The target was a stress-response A/B barrel domain-containing protein from Oceanospirillales.

Target sequence: MIQHVVLFKLKPDATREQITVMDQSLAALCHSVEGLLFYSGGPNNSPENLERGYNFGFVMAFTDVKARDNYLPHPEHERVKEIIGELLLDAEDNVLVYDYEI

Starting minibinder sequence: SKKLKLILKILKTIREDIKDGDPELQKLVQDAITFVENSPDTEESYAKIKAHAVAIRQQAEANGDRVAAQLAEYAIIEAESN

Structure prediction before any mutation:
Amino acid sequence: MIQHVVLFKLKPDATREQITVMDQSLAALCHSVEGLLFYSGGPNNSPENLERGYNFGFVMAFTDVKARDNYLPHPEHERVKEIIGELLLDAEDNVLVYDYEI
Amino acid sequence: SKKLKLILKILKTIREDIKDGDPELQKLVQDAITFVENSPDTEESYAKIKAHAVAIRQQAEANGDRVAAQLAEYAIIEAESN
């Protein structure tokens, strides 16, 4: 099983409603992407001040590497990336991705 | 229901993962699948689905099967969601 971990630097003026639409759009991918089993996402609430400007994060679980690889170019994922792109801070490091197998 | 369909997808993933393993866990997973397939989209159904998924997680933990236990946890979380 692949854990797909993603952190975003969202714009400071991104509204609560815009972030909710993004979160719901990501969660909805569980119903349209084969092999996507779970989504959990939310804003940073860590008190440690170690987030390095990343203010939203999520985890997706995939059945295997093939399911994760098929997700990356998936049309429904591309649609959600358009929503995400409107909210991302204009910076080279605005997305951090870390995948691992369990 | 989309919620029931997602829970069913998770349980079928567990069934495939454990198909050559512990017969007790196989039975727990198949009983859960059968239950979800016949369940209406109600709070009462989700409470019982959660109980099935908890039993699966417990047996998977006893077997040292961390992947099956984590998948069962996803089913629990989905059954609890609104």

All the structures and binding effects described here were predicted by computation, and none was measured.

## Variant 1: I77V

Ile77, on the binder's fourth helix, rested against Phe38 on a strand of the target. I77V shortened it by a methyl group and was predicted to be neutral, so the starting design stayed. Valine still reached the aromatic ring, which suggests that the extra carbon contributed little.

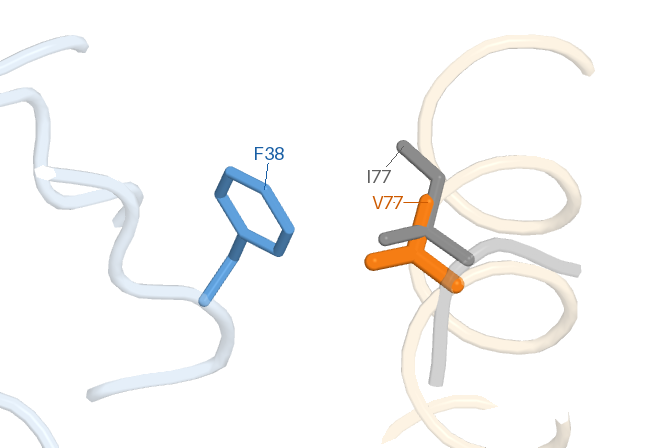
I77V beside target Phe38, with the old side chain in gray, the new one in orange and target residues in blue. Dashes in these pictures mark polar contacts in a single prediction; the text follows the consensus of the predictions, so the two can differ.

## Variant 2: A53L+L71R

Binder Ala53, on the third helix, had no lasting contact with the target, whereas Leu71, on the fourth, lay against target Met1. A53L+L71R came out far behind the starting design in the prediction and was dropped. The variant could not be placed reliably on the target. A charged arginine probably suited the nonpolar methionine poorly, although a larger residue at 53 could also have disturbed the binder's fold.

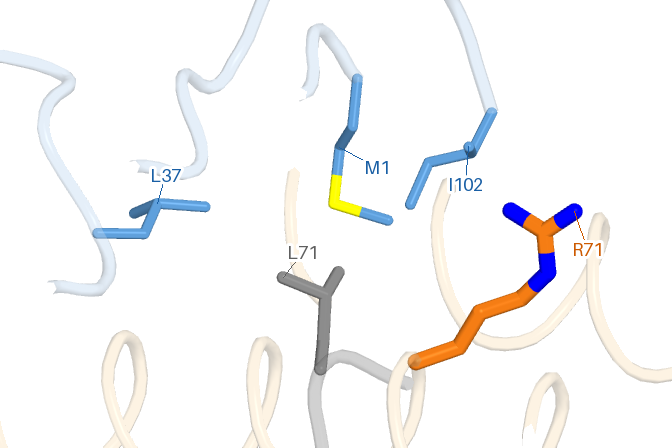
L71R with target Met1, Leu37 and Ile102.

## Variant 3: K2F+V67A

Lys2, on the binder's first helix, touched target His31, while Val67, on the fourth, only grazed target Met1 and Ile102. K2F+V67A was expected to be a weaker binder and was not kept.

Both new residues retained those contacts. Elsewhere, binder Arg66 and Gln70 gained contact with target Ile102, but binder Leu6 lost target His31. That rearrangement may have been costly, though it could not be traced to either replacement alone.

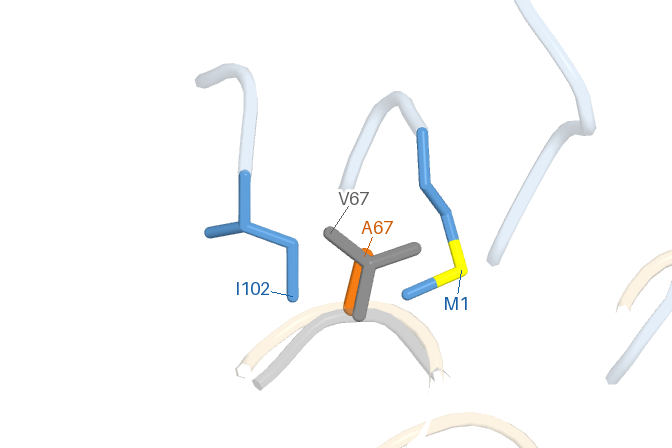
V67A beside target Met1 and Ile102.

## Variant 4: I10A+V67L

Two binder residues at the margin of the interface changed together: Ile10, which brushed target Leu37, and Val67, which brushed target Met1 and Ile102. The result was a large predicted loss, and the pair was discarded. No dependable bound structure emerged. Alanine may have left a gap in the binder's own packing, or leucine may have fitted badly at 67.

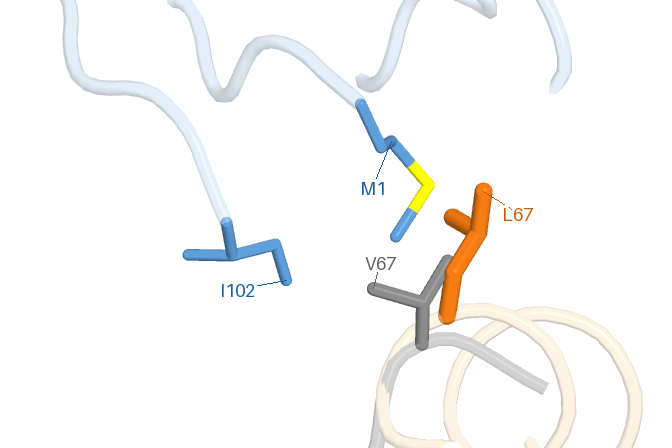
V67L near target Met1 and Ile102, with the variant laid onto the earlier design's pose.

## Variant 5: L6H

Leu6, on the binder's first helix, sat against Cys30 and His31 on a helix of the target. L6H was inferior by the score, so leucine stayed.

Histidine kept both contacts and added a hydrogen bond to the backbone of target Leu37, while binder Lys9 stopped packing against that residue. A polar group has to shed water to enter an interface, and the new bond may not have repaid that cost along with the lost packing.

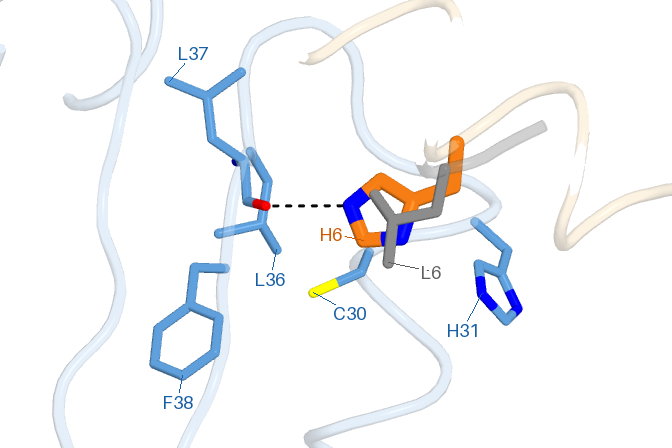
L6H among target Cys30, His31, Leu36, Leu37 and Phe38.

## Variant 6: L6Y

L6Y put a large aromatic side chain where binder Leu6 met target Cys30 and His31. It was predicted to be strongly deleterious and was set aside. The binding arrangement became uncertain, so the new contacts could not be read. Taken with histidine, this suggested that the site suited an aliphatic side chain better than a flat ring bearing polar atoms.

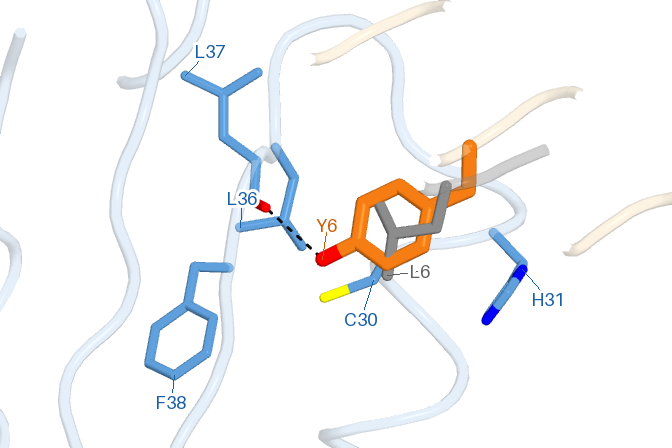
L6Y with target Cys30, His31, Leu36, Leu37 and Phe38.

## Variant 7: K9H+Q70E

Binder Lys9 hydrogen-bonded to the backbone of target Cys30 and Leu36 and leaned on Leu37, while binder Gln70 touched target Met1. K9H+Q70E was expected to be a much weaker binder and went no further. The complex could not be modelled with confidence. Histidine probably lacked lysine's reach and steady positive charge for engaging backbone carbonyls, but the new negative charge at 70 may have contributed too.

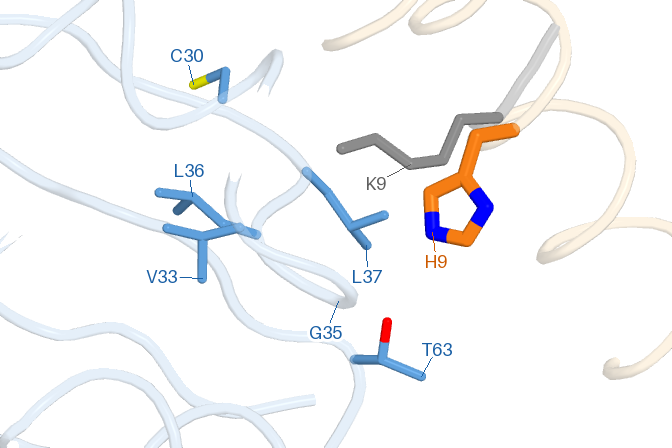
K9H among target Cys30, Val33, Gly35, Leu36, Leu37 and Thr63.

## Variant 8: K2P+I18V

Both replacements fell on the binder's first helix, where Lys2 contacted target His31 and Ile18 had no regular target partner. The variant came out about level in the prediction, leaving the starting design in place. Pro2 still touched His31, and Val18 remained out of contact. Proline often fits in a helix's first turn, where no backbone NH is needed for the helical hydrogen bonds, which may explain the tolerance.

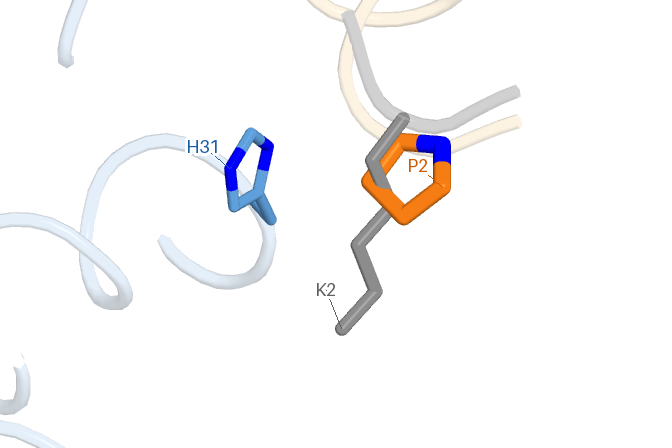
K2P beside target His31.

## Variant 9: V67I+L71D

Binder Val67 lightly touched target Met1 and Ile102, and Leu71, one turn along, packed against Met1. V67I+L71D brought a large predicted loss and was rejected. It yielded no trustworthy placement on the target. As with arginine earlier, a charge at 71 plausibly conflicted with nonpolar surroundings, although neither charged residue was tested alone.

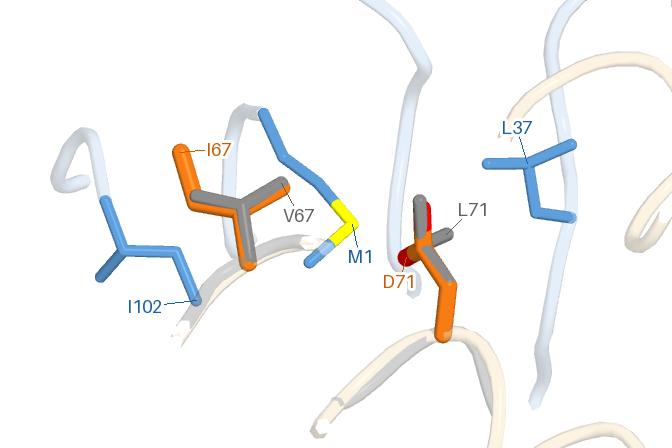
V67I+L71D near target Met1, Leu37 and Ile102, with the variant laid onto the earlier design's pose.

## Variant 10: V67F

Binder Val67, with its glancing contact to target Met1 and Ile102, was now replaced on its own. V67F was far inferior by the score, and valine was retained. No reliable complex was available to inspect, but crowding was a reasonable explanation. A light contact need not mean that there is room for a phenyl ring.

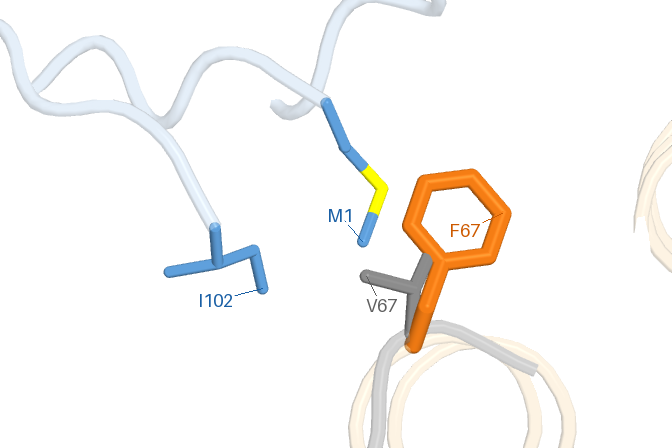
V67F beside target Met1 and Ile102.

## Variant 11: L6N

L6N exchanged the binder leucine facing target Cys30 and His31 for a polar residue of similar size. It finished far behind in the prediction and was not adopted. Its position on the target was unresolved. Because asparagine added no bulk, the likeliest lesson from the three replacements at 6 was that leucine's nonpolar surface mattered.

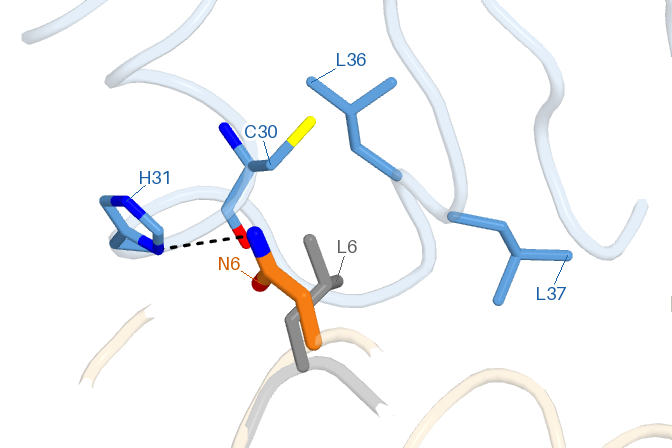
L6N with target Cys30, His31, Leu36 and Leu37.

## Variant 12: L71M

Binder Leu71 lay against target Met1, and L71M gave it a longer, unbranched side chain. This came out ahead in the prediction and became the best design so far.

Met71 kept the contact with target Met1 and also reached target Leu37, although binder Lys9 no longer packed against Leu37. Flexible and still nonpolar, methionine apparently bridged the two strand residues better than leucine could. As the only replacement, it could be credited with the predicted gain.

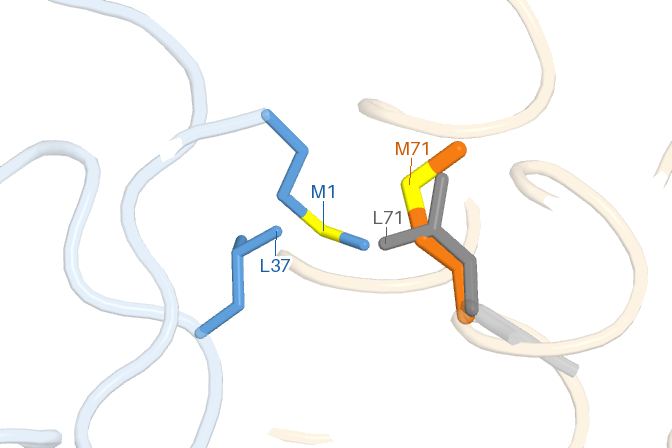
L71M with target Met1 and Leu37.

## Variant 13: K2L+T13A

In the design carrying Met71, binder Lys2 touched target His31 and binder Thr13 touched target Leu37. K2L+T13A was predicted to be beneficial, and both replacements joined L71M in the best design so far.

Leu2 and Ala13 kept the same partners, so the contacts alone did not explain the result. Leucine may have offered the histidine ring a better packing surface. Alanine favors helices more than threonine does, and it also removed a hydroxyl near nonpolar Leu37. Either replacement, or both, could have been responsible.

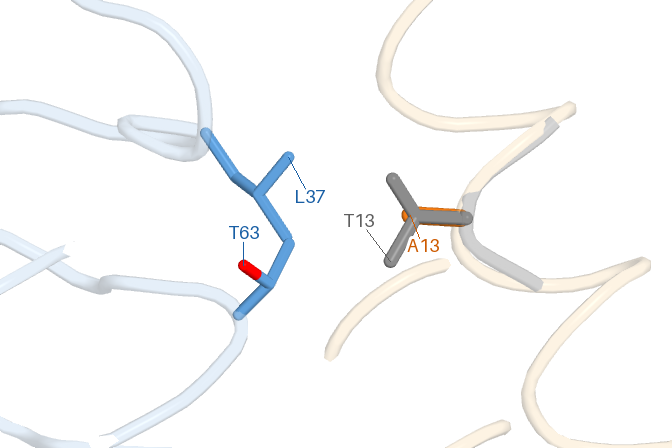
T13A beside target Leu37 and Thr63.

## Variant 14: L2T+V67I

In the updated binder, Leu2 rested on target His31, and Val67 now packed against target Met1 and Ile102. L2T+V67I produced a predicted loss relative to that design and was dropped. Thr2 still touched His31, but Ile67 contacted only Ile102. Losing Met1 was one plausible cause, and the smaller, more polar side chain at 2 was another.

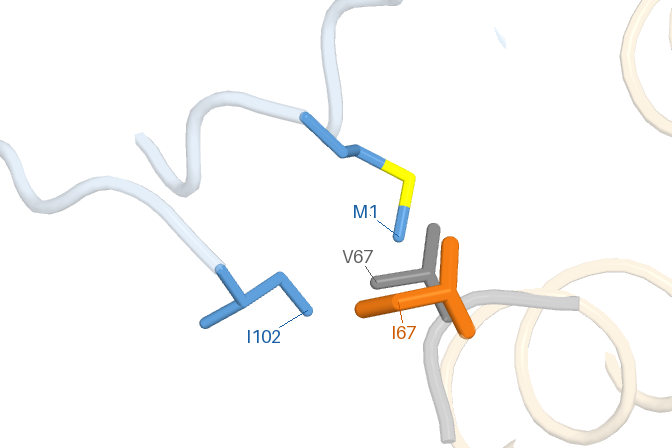
V67I with target Met1 and Ile102.

## Variant 15: L2Y+Y74L

Tyr74, on the binder's fourth helix, lay across target Met1, Phe38 and Ala61 and hydrogen-bonded to target Gln3. It was replaced together with binder Leu2, the partner of target His31. L2Y+Y74L was expected to be a far weaker binder and was not carried forward. No convincing bound arrangement was found. Leucine could supply neither tyrosine's broad ring nor its hydroxyl, a likely cause, though tyrosine at 2 could not be cleared of blame.

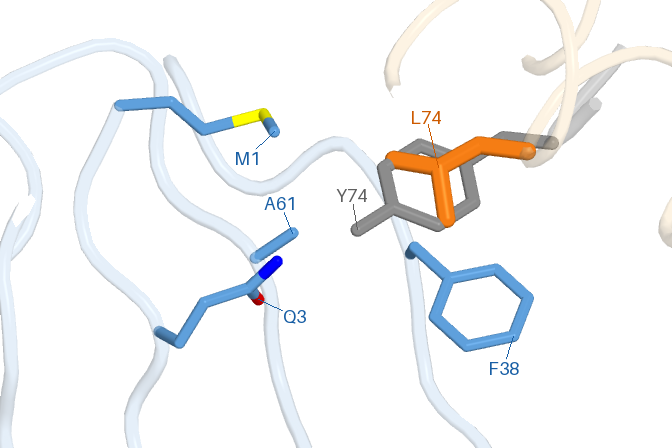
Y74L among target Met1, Gln3, Phe38 and Ala61.

## Variant 16: Y74K

Y74K changed only the binder tyrosine that met target Met1, Gln3, Phe38 and Ala61. It was predicted to be severely deleterious, so Tyr74 stayed. The variant had no well-defined placement, but it showed that changing this position alone was enough for a large predicted loss. A flexible, charged lysine was presumably a poor substitute for a ring on this mostly nonpolar patch of strands.

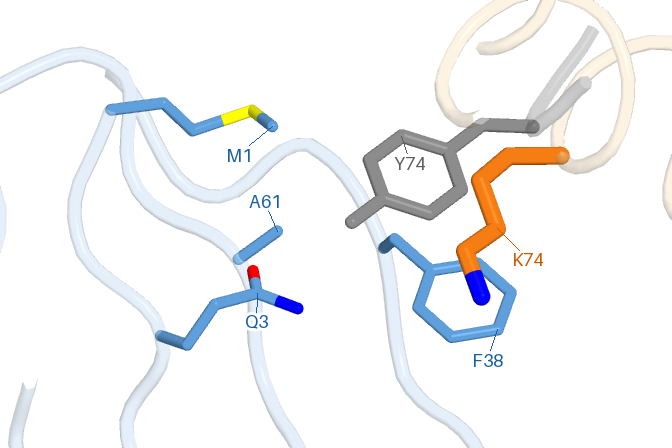
Y74K with target Met1, Gln3, Phe38 and Ala61.

## Variant 17: A55E

Ala55, on the binder's third helix, made no persistent contact with the target. A55E was about equal by the score, and the best design so far was unchanged. Glu55 likewise found no target partner, so the charge was probably tolerated because it lay away from the interface.

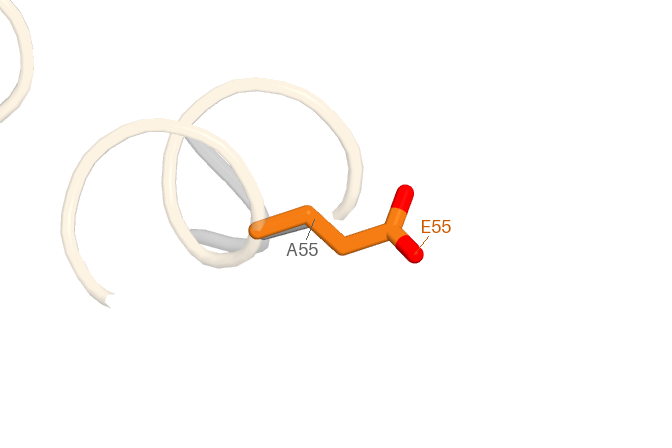
A55E, with no target residue close enough to be drawn.

## Variant 18: L6Q+I10Y

Binder Leu6 packed against target Cys30 and His31, and Ile10, a turn away, just reached target Leu37. L6Q+I10Y fell far behind in the prediction and was discarded. The modelled complex was too uncertain to interpret. Glutamine fitted the pattern of polar residues faring poorly at 6, while the bulky tyrosine at 10 might have added crowding.

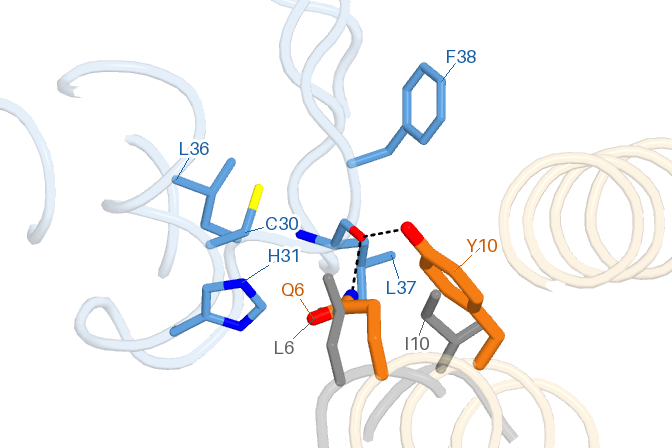
L6Q+I10Y near target Cys30, His31, Leu36, Leu37 and Phe38.

## Variant 19: R66S+Q70G

On the binder's fourth helix, Arg66 had no stable target contact and Gln70 rested against target Met1. R66S+Q70G gave a large predicted loss and was not kept. Neither Ser66 nor Gly70 held a contact with the target. Glycine removed the side chain that had met Met1 and may also have loosened the helix, but its effect could not be separated from that of losing arginine.

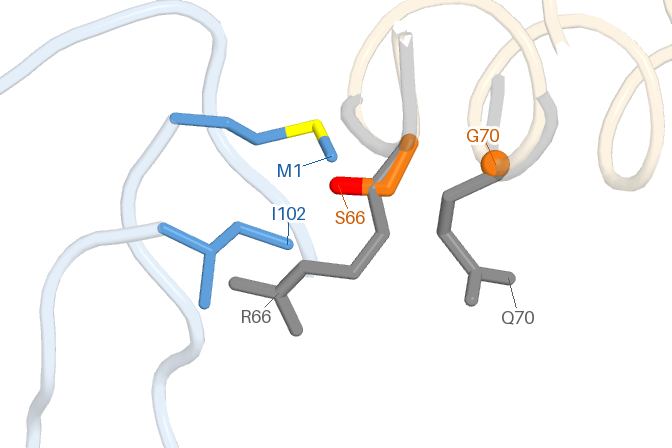
R66S+Q70G near target Met1 and Ile102.

## The final design and what the target favored

The overall best was variant 13, carrying K2L+T13A+L71M relative to the start. It was expected to be a much stronger binder than the starting design, and its interface was predicted with confidence.

Final sequence: SLKLKLILKILKAIREDIKDGDPELQKLVQDAITFVENSPDTEESYAKIKAHAVAIRQQAEANGDRVAAQMAEYAIIEAESN

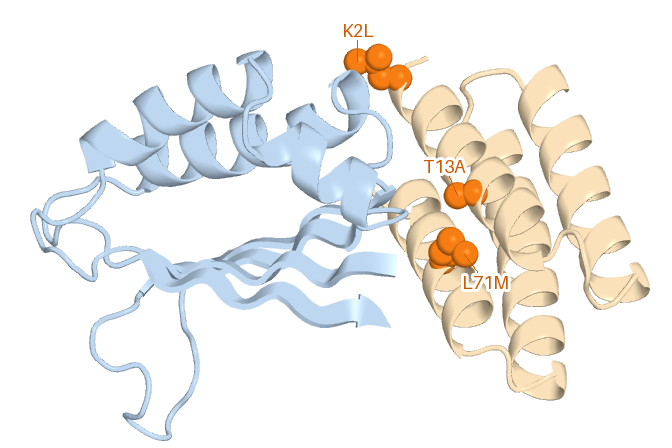
The whole final complex, with the target in pale blue, the binder in pale orange and the side chains that differ from the start as orange spheres.

The predictions favored a mostly nonpolar face built from two binder helices, with a few well-placed hydrogen bonds. On the first helix, position 6 did best as leucine against target Cys30 and His31, and Lys9 reached the backbone of target Cys30, Val33 and Leu36 with its long, charged side chain. Leucine at 2, against target His31, and a small alanine at 13, against target Leu37, were favored as a pair.

On the fourth helix, the predictions favored tyrosine at 74, covering target Met1, Phe38 and Ala61 while hydrogen-bonding to Gln3, and a flexible methionine at 71, spanning target Met1 and Leu37. Binder Gln70 and a compact Val67 completed the packing around target Met1, with the valine also meeting Ile102. Either isoleucine or valine served at 77 against target Phe38.

The clearest things to avoid in the binder, judged from single replacements, were polar or aromatic substitutes for Leu6, a bulky ring at 67 and lysine at 74. Paired replacements argued more tentatively against a charge at 71, against resizing Ile10, and against giving up Lys9 or Gln70. Above all, the predictions favored extending nonpolar contact across the target's strands without crowding them.